The target is glutamyl-tRNA amidotransferase from Myxococcia.

Target sequence: MGIVEDVSARLTAAMRAKESVEVAVLRMIRAALLNEMKKDGAETLEDEAAVAVIRRIEKQRKESIEAFAKAGREDHAEQERAELAVVQTFLPSLADEATTRGWVEAAIAESGASGPRELGKAMGALMKAHKGDVDGNLARRIAGELLGAG

Starting minibinder: SLDRLERRLERALEKNPDDADKINYAFSELYRVLAKILAAAASSSDGDGDDDDDGDDDDDDYDPDRVNRVLKRFDKRRKIQLRNDRELAALQ

The two are predicted to dock like this:
Amino acid sequence: MGIVEDVSARLTAAMRAKESVEVAVLRMIRAALLNEMKKDGAETLEDEAAVAVIRRIEKQRKESIEAFAKAGREDHAEQERAELAVVQTFLPSLADEATTRGWVEAAIAESGASGPRELGKAMGALMKAHKGDVDGNLARRIAGELLGAG
Amino acid sequence: SLDRLERRLERALEKNPDDADKINYAFSELYRVLAKILAAAASSSDGDGDDDDDGDDDDDDYDPDRVNRVLKRFDKRRKIQLRNDRELAALQ
Repeated sequence: MGIVEDVSARLTAAMRAKESVEVAVLRMIRAALLNEMKKDGAETLEDEAAVAVIRRIEKQRKESIEAFAKAGREDHAEQERAELAVVQTFLPSLADEATTRGWVEAAIAESGASGPRELGKAMGALMKAHKGDVDGNLARRIAGELLGAG
Repeated sequence: SLDRLERRLERALEKNPDDADKINYAFSELYRVLAKILAAAASSSDGDGDDDDDGDDDDDDYDPDRVNRVLKRFDKRRKIQLRNDRELAALQ
């Protein structure tokens, strides 16, 4: 069962459960997936392309949360957080903190990165090895801790 | 621009009031742009008056009072749309 089909099935279930916020988010995701399909005249969308669309939505939601919070609009930031949670249920799991820490430690060792000025060197090595499976923000935070622990 | 997104949402609500997918997509796009404009206005307030935005033929999308009025208006309309979508789902 593909992601496009899963979104549609989840929408049907959310409608029956009368989950108004989830319905709204799922409809928006389905519209975005259908728009992507229209670009190439495709009948369906491969899961890799669907994940790319949904990850773009995830990034946009995270940016909106930060933007609303910065502007003092915590009401909208909280609404965006609730919507983000629904979006994330369709994305492949990223590595947990323990796994990510191990990968960052290995990337620091392999790259020879030393000190906070060389954070990018460690991140480059990490992304070369684990792009797609690693949470970049989590990894950057861990790398900053490890390289700045002095 | 904000004017274009407002008109696109208004047209979606008028032209296809039953197309809940398209309407929810249009609301999401509007809120994303509003969030970015409000955040930029907040940073400008911190950064003081060395603003080199020379009016590059866009509307005055950086007017925070206008942006807040638009946000308030569409919050009301979104609450109505969410209620209508829930009621429509209950009929199916």

All structures and binding effects here are computed estimates, untested by experiment.

Problem: In the starting binder, our parent sequence, Asn24 (helix 2) lies against target Ala24, Arg27 and Met28, Leu71 (helix 3) against target Phe68, Arg73 and His76, and Ala90 has no steady partner. How would Asn24Leu/Leu71Tyr/Ala90Val change the interaction?

Solution: It is predicted to weaken it greatly. No reliable pose emerges, perhaps because larger side chains crowd the interface. The parent stays.

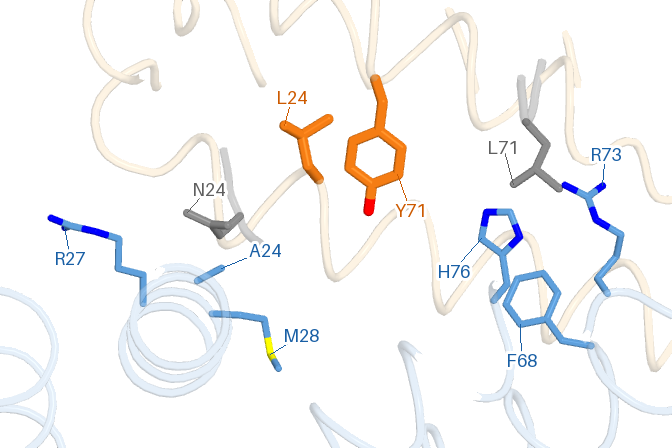
Leu71Tyr and Asn24Leu overlaid on the parent's pose near target Arg27, Met28, Phe68 and His76, with old side chains gray, new ones orange and target residues blue. These views use one predicted model apiece and draw its polar contacts as dashes; only those that persist from model to model count as bonds in the text.

Problem: On binder helix 2, Ser28 hydrogen-bonds to target Arg61, Tyr31 grazes target Phe68, His76 and Glu80, and Leu38 meets target Phe68 and Ala71. Give a verdict on Ser28Met/Tyr31Ser/Leu38Tyr: tighter, looser or the same?

Solution: Much looser, by prediction, with no convincing placement. Methionine cannot replace serine's hydroxyl bond, though any of the changes could be responsible.

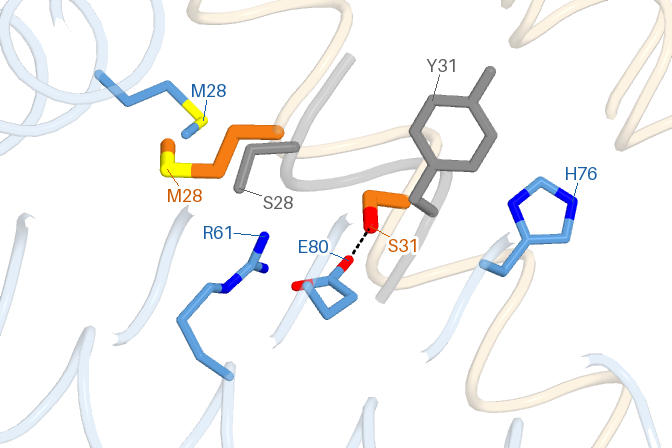
Ser28Met and Tyr31Ser with target Met28, Arg61, His76 and Glu80.

Problem: Binder Asp21 forms salt bridges with target Arg27 and Arg30, Arg32 touches target Gln60, and Leu82 brushes target Ser20 and Ala24. Does Asp21Asn/Arg32Val/Leu82Tyr disrupt association?

Solution: Yes, modeled association is weaker. Val32 keeps target Gln60 and Tyr82 meets target Ser20 and Val23, but neutral Asn21 trades both salt bridges for contact with target Ala31. That loss, with binder Ser28's broken hydrogen bond, may outweigh a new bridge from binder Lys36 to target Glu63.

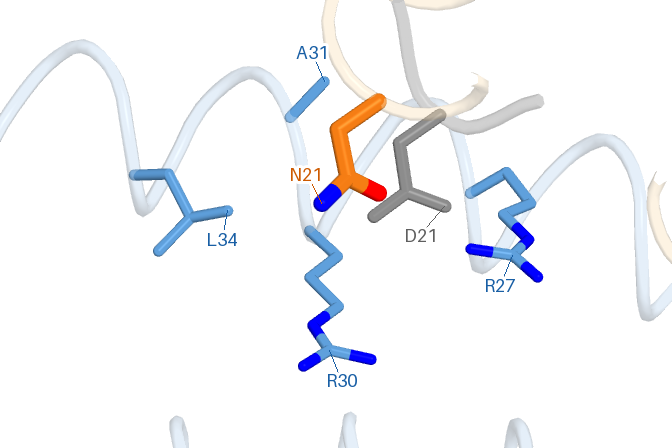
Asp21Asn with target Arg27, Arg30, Ala31 and Leu34.

Problem: Binder Tyr25 covers target Ala31 and Ala32, Arg78 pairs with target Glu83, and Leu82 makes only glancing contact. After Tyr25Met/Arg78His/Leu82Val, how well does this binder bind?

Solution: Less well than before, the model suggests. Met25 reaches target Ala31 and Asn35, Val82 meets target Val23, and His78 loses the salt bridge. Binder Glu87 takes up contacts with target Met15 and Arg27 as Ala89 and Asp85 lose packing there, so helix 3 may sit less favorably.

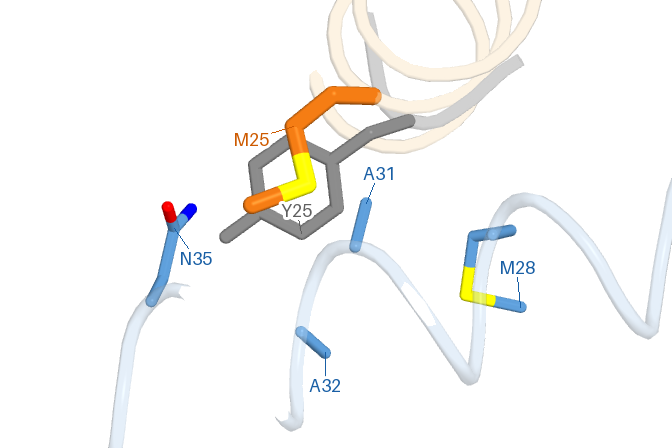
Tyr25Met with target Met28, Ala31, Ala32 and Asn35.

Problem: Binder Tyr31 only skims target Phe68, His76 and Glu80. Can you tell whether Tyr31Lys damages the interface?

Solution: Yes, predicted binding suffers badly, and no dependable pose remains. Such light contacts hardly explain this; tyrosine may fill space or support the binder's fold in a way lysine cannot.

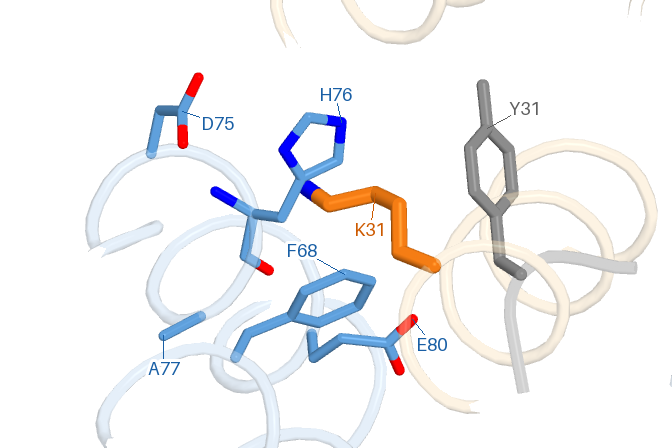
Tyr31Lys overlaid on the parent's pose near target Phe68, His76 and Glu80.

Problem: Binder Asp21 and Asn24 both touch target Arg27, while Gln92, at the chain's end, grazes target Met15. True or false: Asp21Leu/Asn24Met/Gln92Met would outperform the parent sequence.

Solution: False, it is expected to underperform by far. The candidate finds no clear pose, plausibly in part because leucine offers the target's arginines no countercharge.

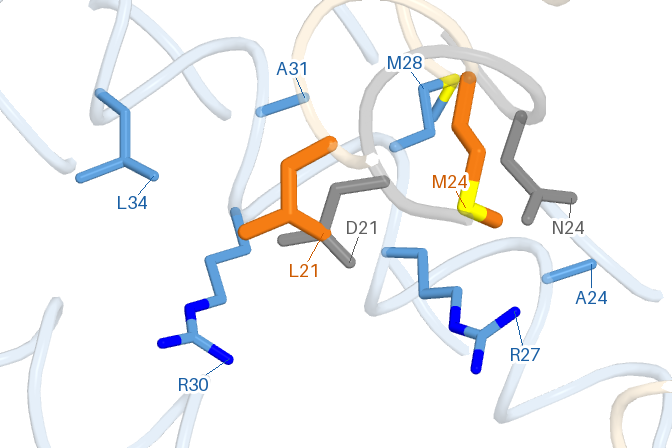
Asp21Leu and Asn24Met with target Arg27, Met28 and Arg30.

Problem: Binder Asn24 rests on target Met28 and its neighbors, Leu71 on target Phe68, Arg73 and His76, and Arg78 bridges to target Glu83. How would Asn24Gly/Leu71Phe/Arg78Met change the interaction?

Solution: It would weaken it sharply in the model, leaving the placement uncertain. Glycine may destabilize helix 2, phenylalanine may fit poorly, and methionine removes a charge; these effects cannot be separated.

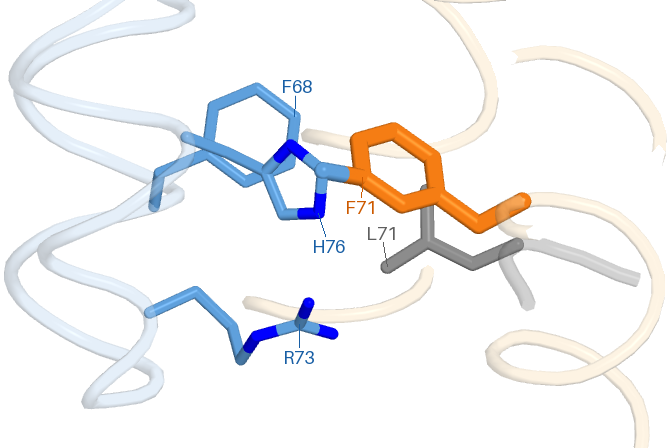
Leu71Phe with target Phe68, Arg73 and His76.

Problem: Binder Tyr25 lies over target Ala31 and Ala32, Asp75 hydrogen-bonds to target His76, and Gln92 brushes target Met15. What is your verdict on Tyr25Leu/Asp75Asn/Gln92Glu: tighter, looser or the same?

Solution: Far looser, as computed, without a trustworthy pose. Leucine may cover the alanines less fully, and asparagine may be a poorer partner for the histidine.

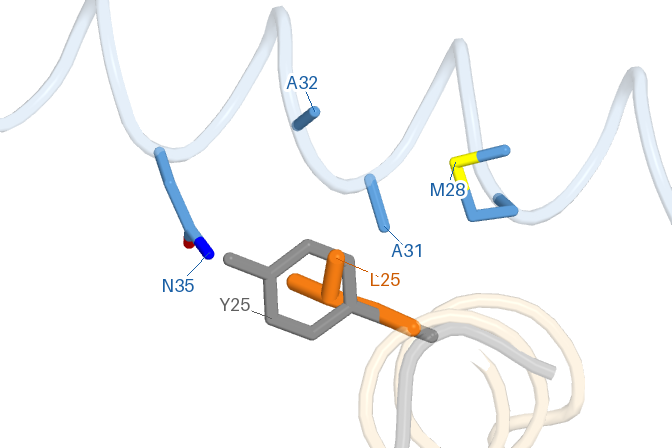
Tyr25Leu with target Met28, Ala31, Ala32 and Asn35.

Problem: Binder Leu71 nestles among target Phe68, Arg73 and His76. Does Leu71Ile disrupt association?

Solution: No, predicted association is strongly promoted, and this candidate becomes the parent sequence. Ile71 touches only target His76, and binder Arg78 loses its salt bridge, so the contacts do not explain the gain. Isoleucine's branching nearer the backbone may simply fit better.

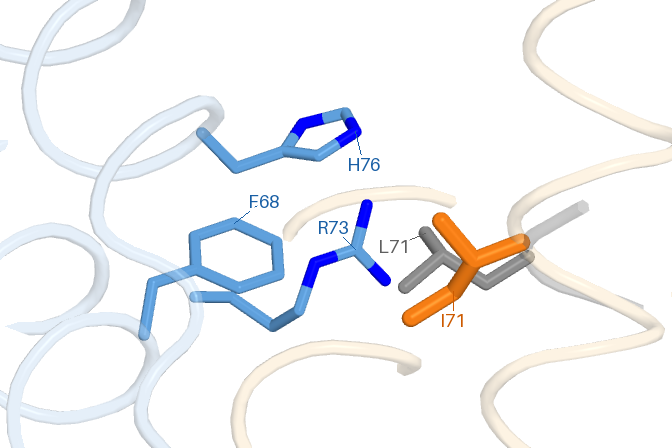
Leu71Ile with target Phe68, Arg73 and His76.

Problem: Binder Ala39 sits against target Ala67, Asp75 bonds to target His76, and Ala89 touches target Met15. After Ala39Met/Asp75Leu/Ala89Phe, how well does this binder bind?

Solution: Probably far less well, since the model cannot place it reliably. Bulk replacing the alanines could hold the helices apart, and leucine cannot hydrogen-bond to the histidine.

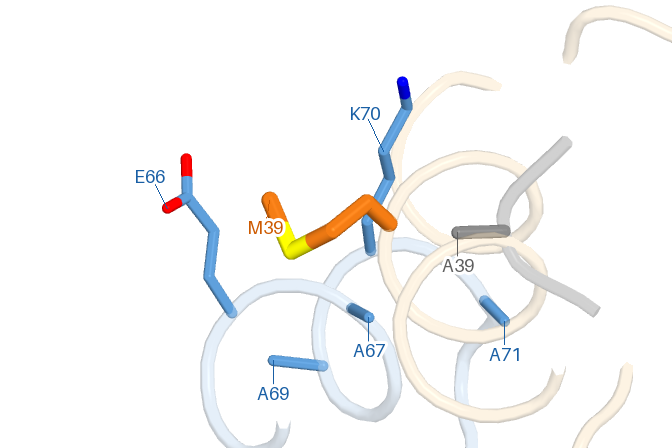
Ala39Met overlaid on the parent's pose near target Ala67, Lys70 and Ala71.

Problem: Binder Asp21 pairs with both Arg27 and Arg30 of the target. Can you say whether Asp21Glu harms the interface?

Solution: Yes, computed binding suffers greatly. Glu21 touches both arginines but bridges only to Arg30, and binder Asn24 loses target Met28. The charge is unchanged, so the extra methylene probably misplaces the carboxylate.

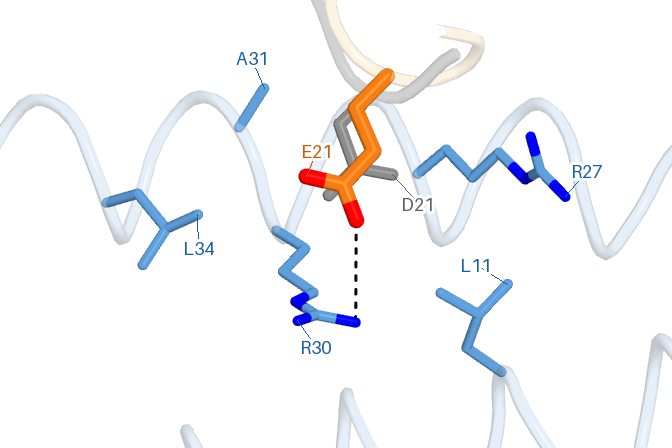
Asp21Glu with target Arg27, Arg30 and Ala31.

Problem: Binder Leu38 now rests on target Ala71, Asp75 bonds to target His76, and Arg78 just reaches target Ala24. True or false: Leu38Tyr/Asp75Met/Arg78Phe would beat the parent sequence.

Solution: False, it is predicted to fall far short, with no settled pose. Two new rings may be hard to accommodate, and the aspartate's hydrogen bond is forfeited.

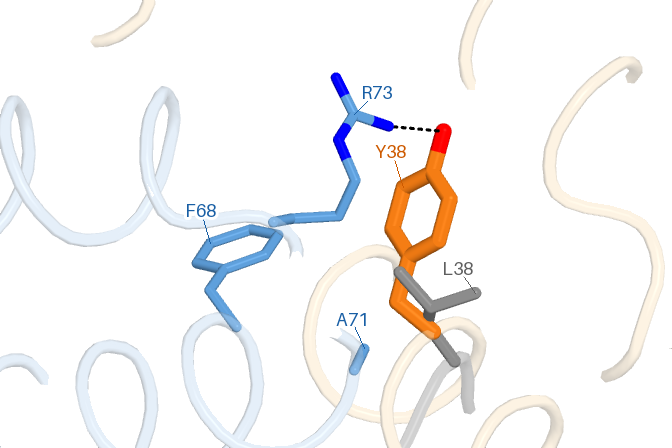
Leu38Tyr with target Phe68, Ala71 and Arg73.

Problem: Binder Tyr25 covers target Ala31 and Ala32, while Tyr31 and Ile71 both lean on target His76. How would Tyr25Phe/Tyr31Arg/Ile71Thr change the interaction?

Solution: It is expected to weaken it severely. No credible pose appears, possibly because both groups packed against the histidine become more polar.

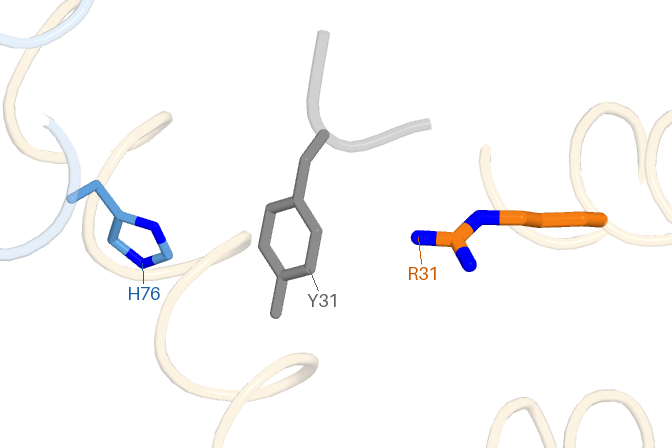
Tyr31Arg overlaid on the parent's pose beside target His76.

Problem: Binder Lys22 sits near the like-charged target Lys38, Tyr31 meets target His76, and Leu38 meets target Ala71. Give a verdict on Lys22Phe/Tyr31Phe/Leu38Asn: tighter, looser or the same?

Solution: Much looser in the model, and the pose is unresolved. Any relief of repulsion may be outweighed by losing tyrosine's hydroxyl or leucine's nonpolar contact.

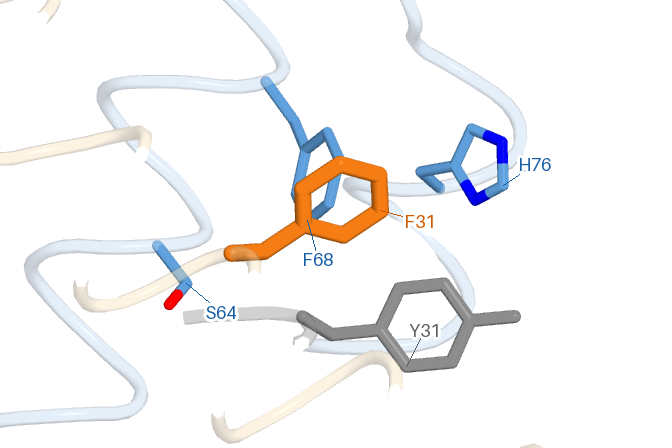
Tyr31Phe with target Ser64, Phe68 and His76.

Problem: Binder Tyr25 touches target Ala31 and Ala32, Glu29 skims target Gln60, and Tyr31 lies against target His76. Does Tyr25Leu/Glu29Gln/Tyr31Arg disrupt association?

Solution: Yes, predicted association is heavily disrupted, with no secure placement. Removing both tyrosines probably costs packing, though the changes are not tested separately.

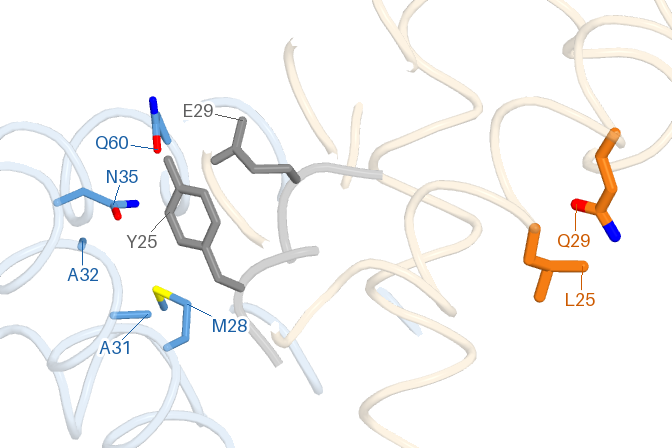
Tyr25Leu and Glu29Gln overlaid on the parent's pose near target Ala31, Ala32 and Gln60.

Problem: Binder Lys22 lies close to target Lys38, Asn24 contacts target Ala24, Arg27 and Met28, and Arg32 touches target Gln60. After Lys22Gln/Asn24Ala/Arg32His, how well does this binder bind?

Solution: Better than before, by prediction, making this candidate the parent sequence. Gln22 sheds the repulsion and hydrogen-bonds to target Asn35, binder Ala24 keeps target Arg27 and Met28, and His32 adds a hydrogen bond to target Glu63. Binder Arg78 regains its salt bridge, although Ser43 releases target Lys70. Better polar pairing may explain the gain, but no single change can claim it.

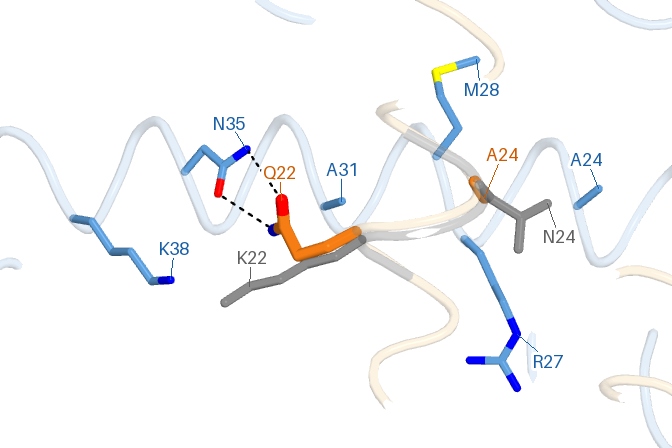
Asn24Ala and Lys22Gln with target Arg27, Met28, Asn35 and Lys38.

Problem: On binder helix 3, Asn68 hydrogen-bonds to Arg73 in a target loop. Can you tell whether Asn68Asp damages the interface?

Solution: Yes, modeled binding suffers, so the parent stays. Asp68 forms a salt bridge with that arginine, but binder Tyr31 loses target His76 as neighboring contacts rearrange. An exposed ion pair may not repay that disturbance.

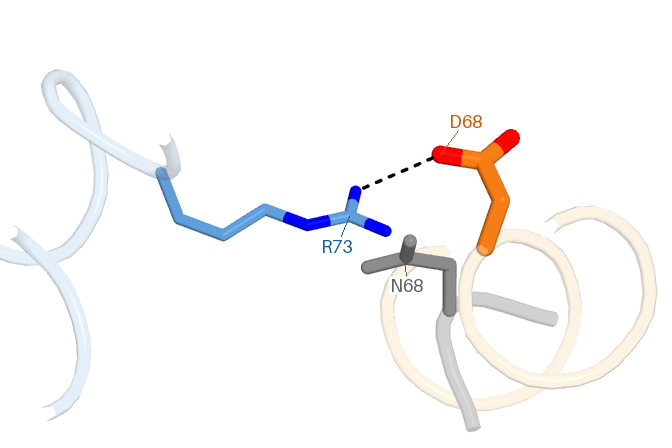
Asn68Asp with target Arg73.

The best design, predicted to bind far better than the start, carries Lys22Gln/Asn24Ala/Arg32His/Leu71Ile: SLDRLERRLERALEKNPDDADQIAYAFSELYHVLAKILAAAASSSDGDGDDDDDGDDDDDDYDPDRVNRVIKRFDKRRKIQLRNDRELAALQ

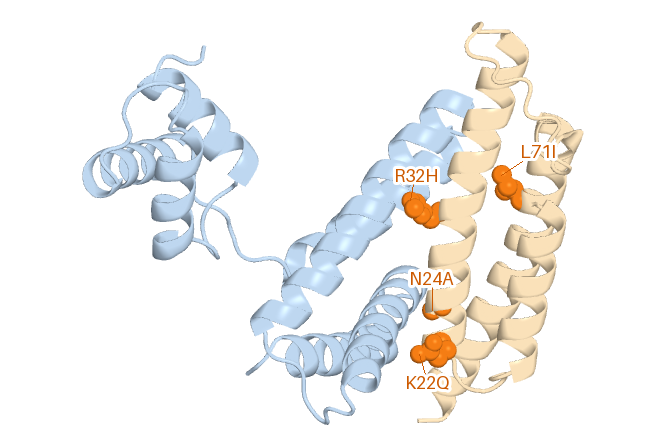
The final complex, with the target pale blue, the binder pale orange and side chains that differ from the start as orange spheres.

For this target, the predictions favor a short acid at binder position 21, paired with target Arg27 and Arg30, with binder Asp85 also engaging that first arginine. Around target His76 they favor binder Tyr31, Ile71 and Asp75, with a neutral Asn68 facing target Arg73.

Evidence elsewhere comes from combined changes. It favors small binder side chains at 24 and 39, tyrosine at 25 and leucine at 38 for packing, and Gln22, Ser28, His32 and Arg78 as polar partners for target Asn35, Arg61, Glu63 and Glu83, respectively.

The predictions argue against lengthening or neutralizing binder Asp21, putting positive charge at 31, making 68 acidic, or crowding close contacts with bulky hydrophobic side chains.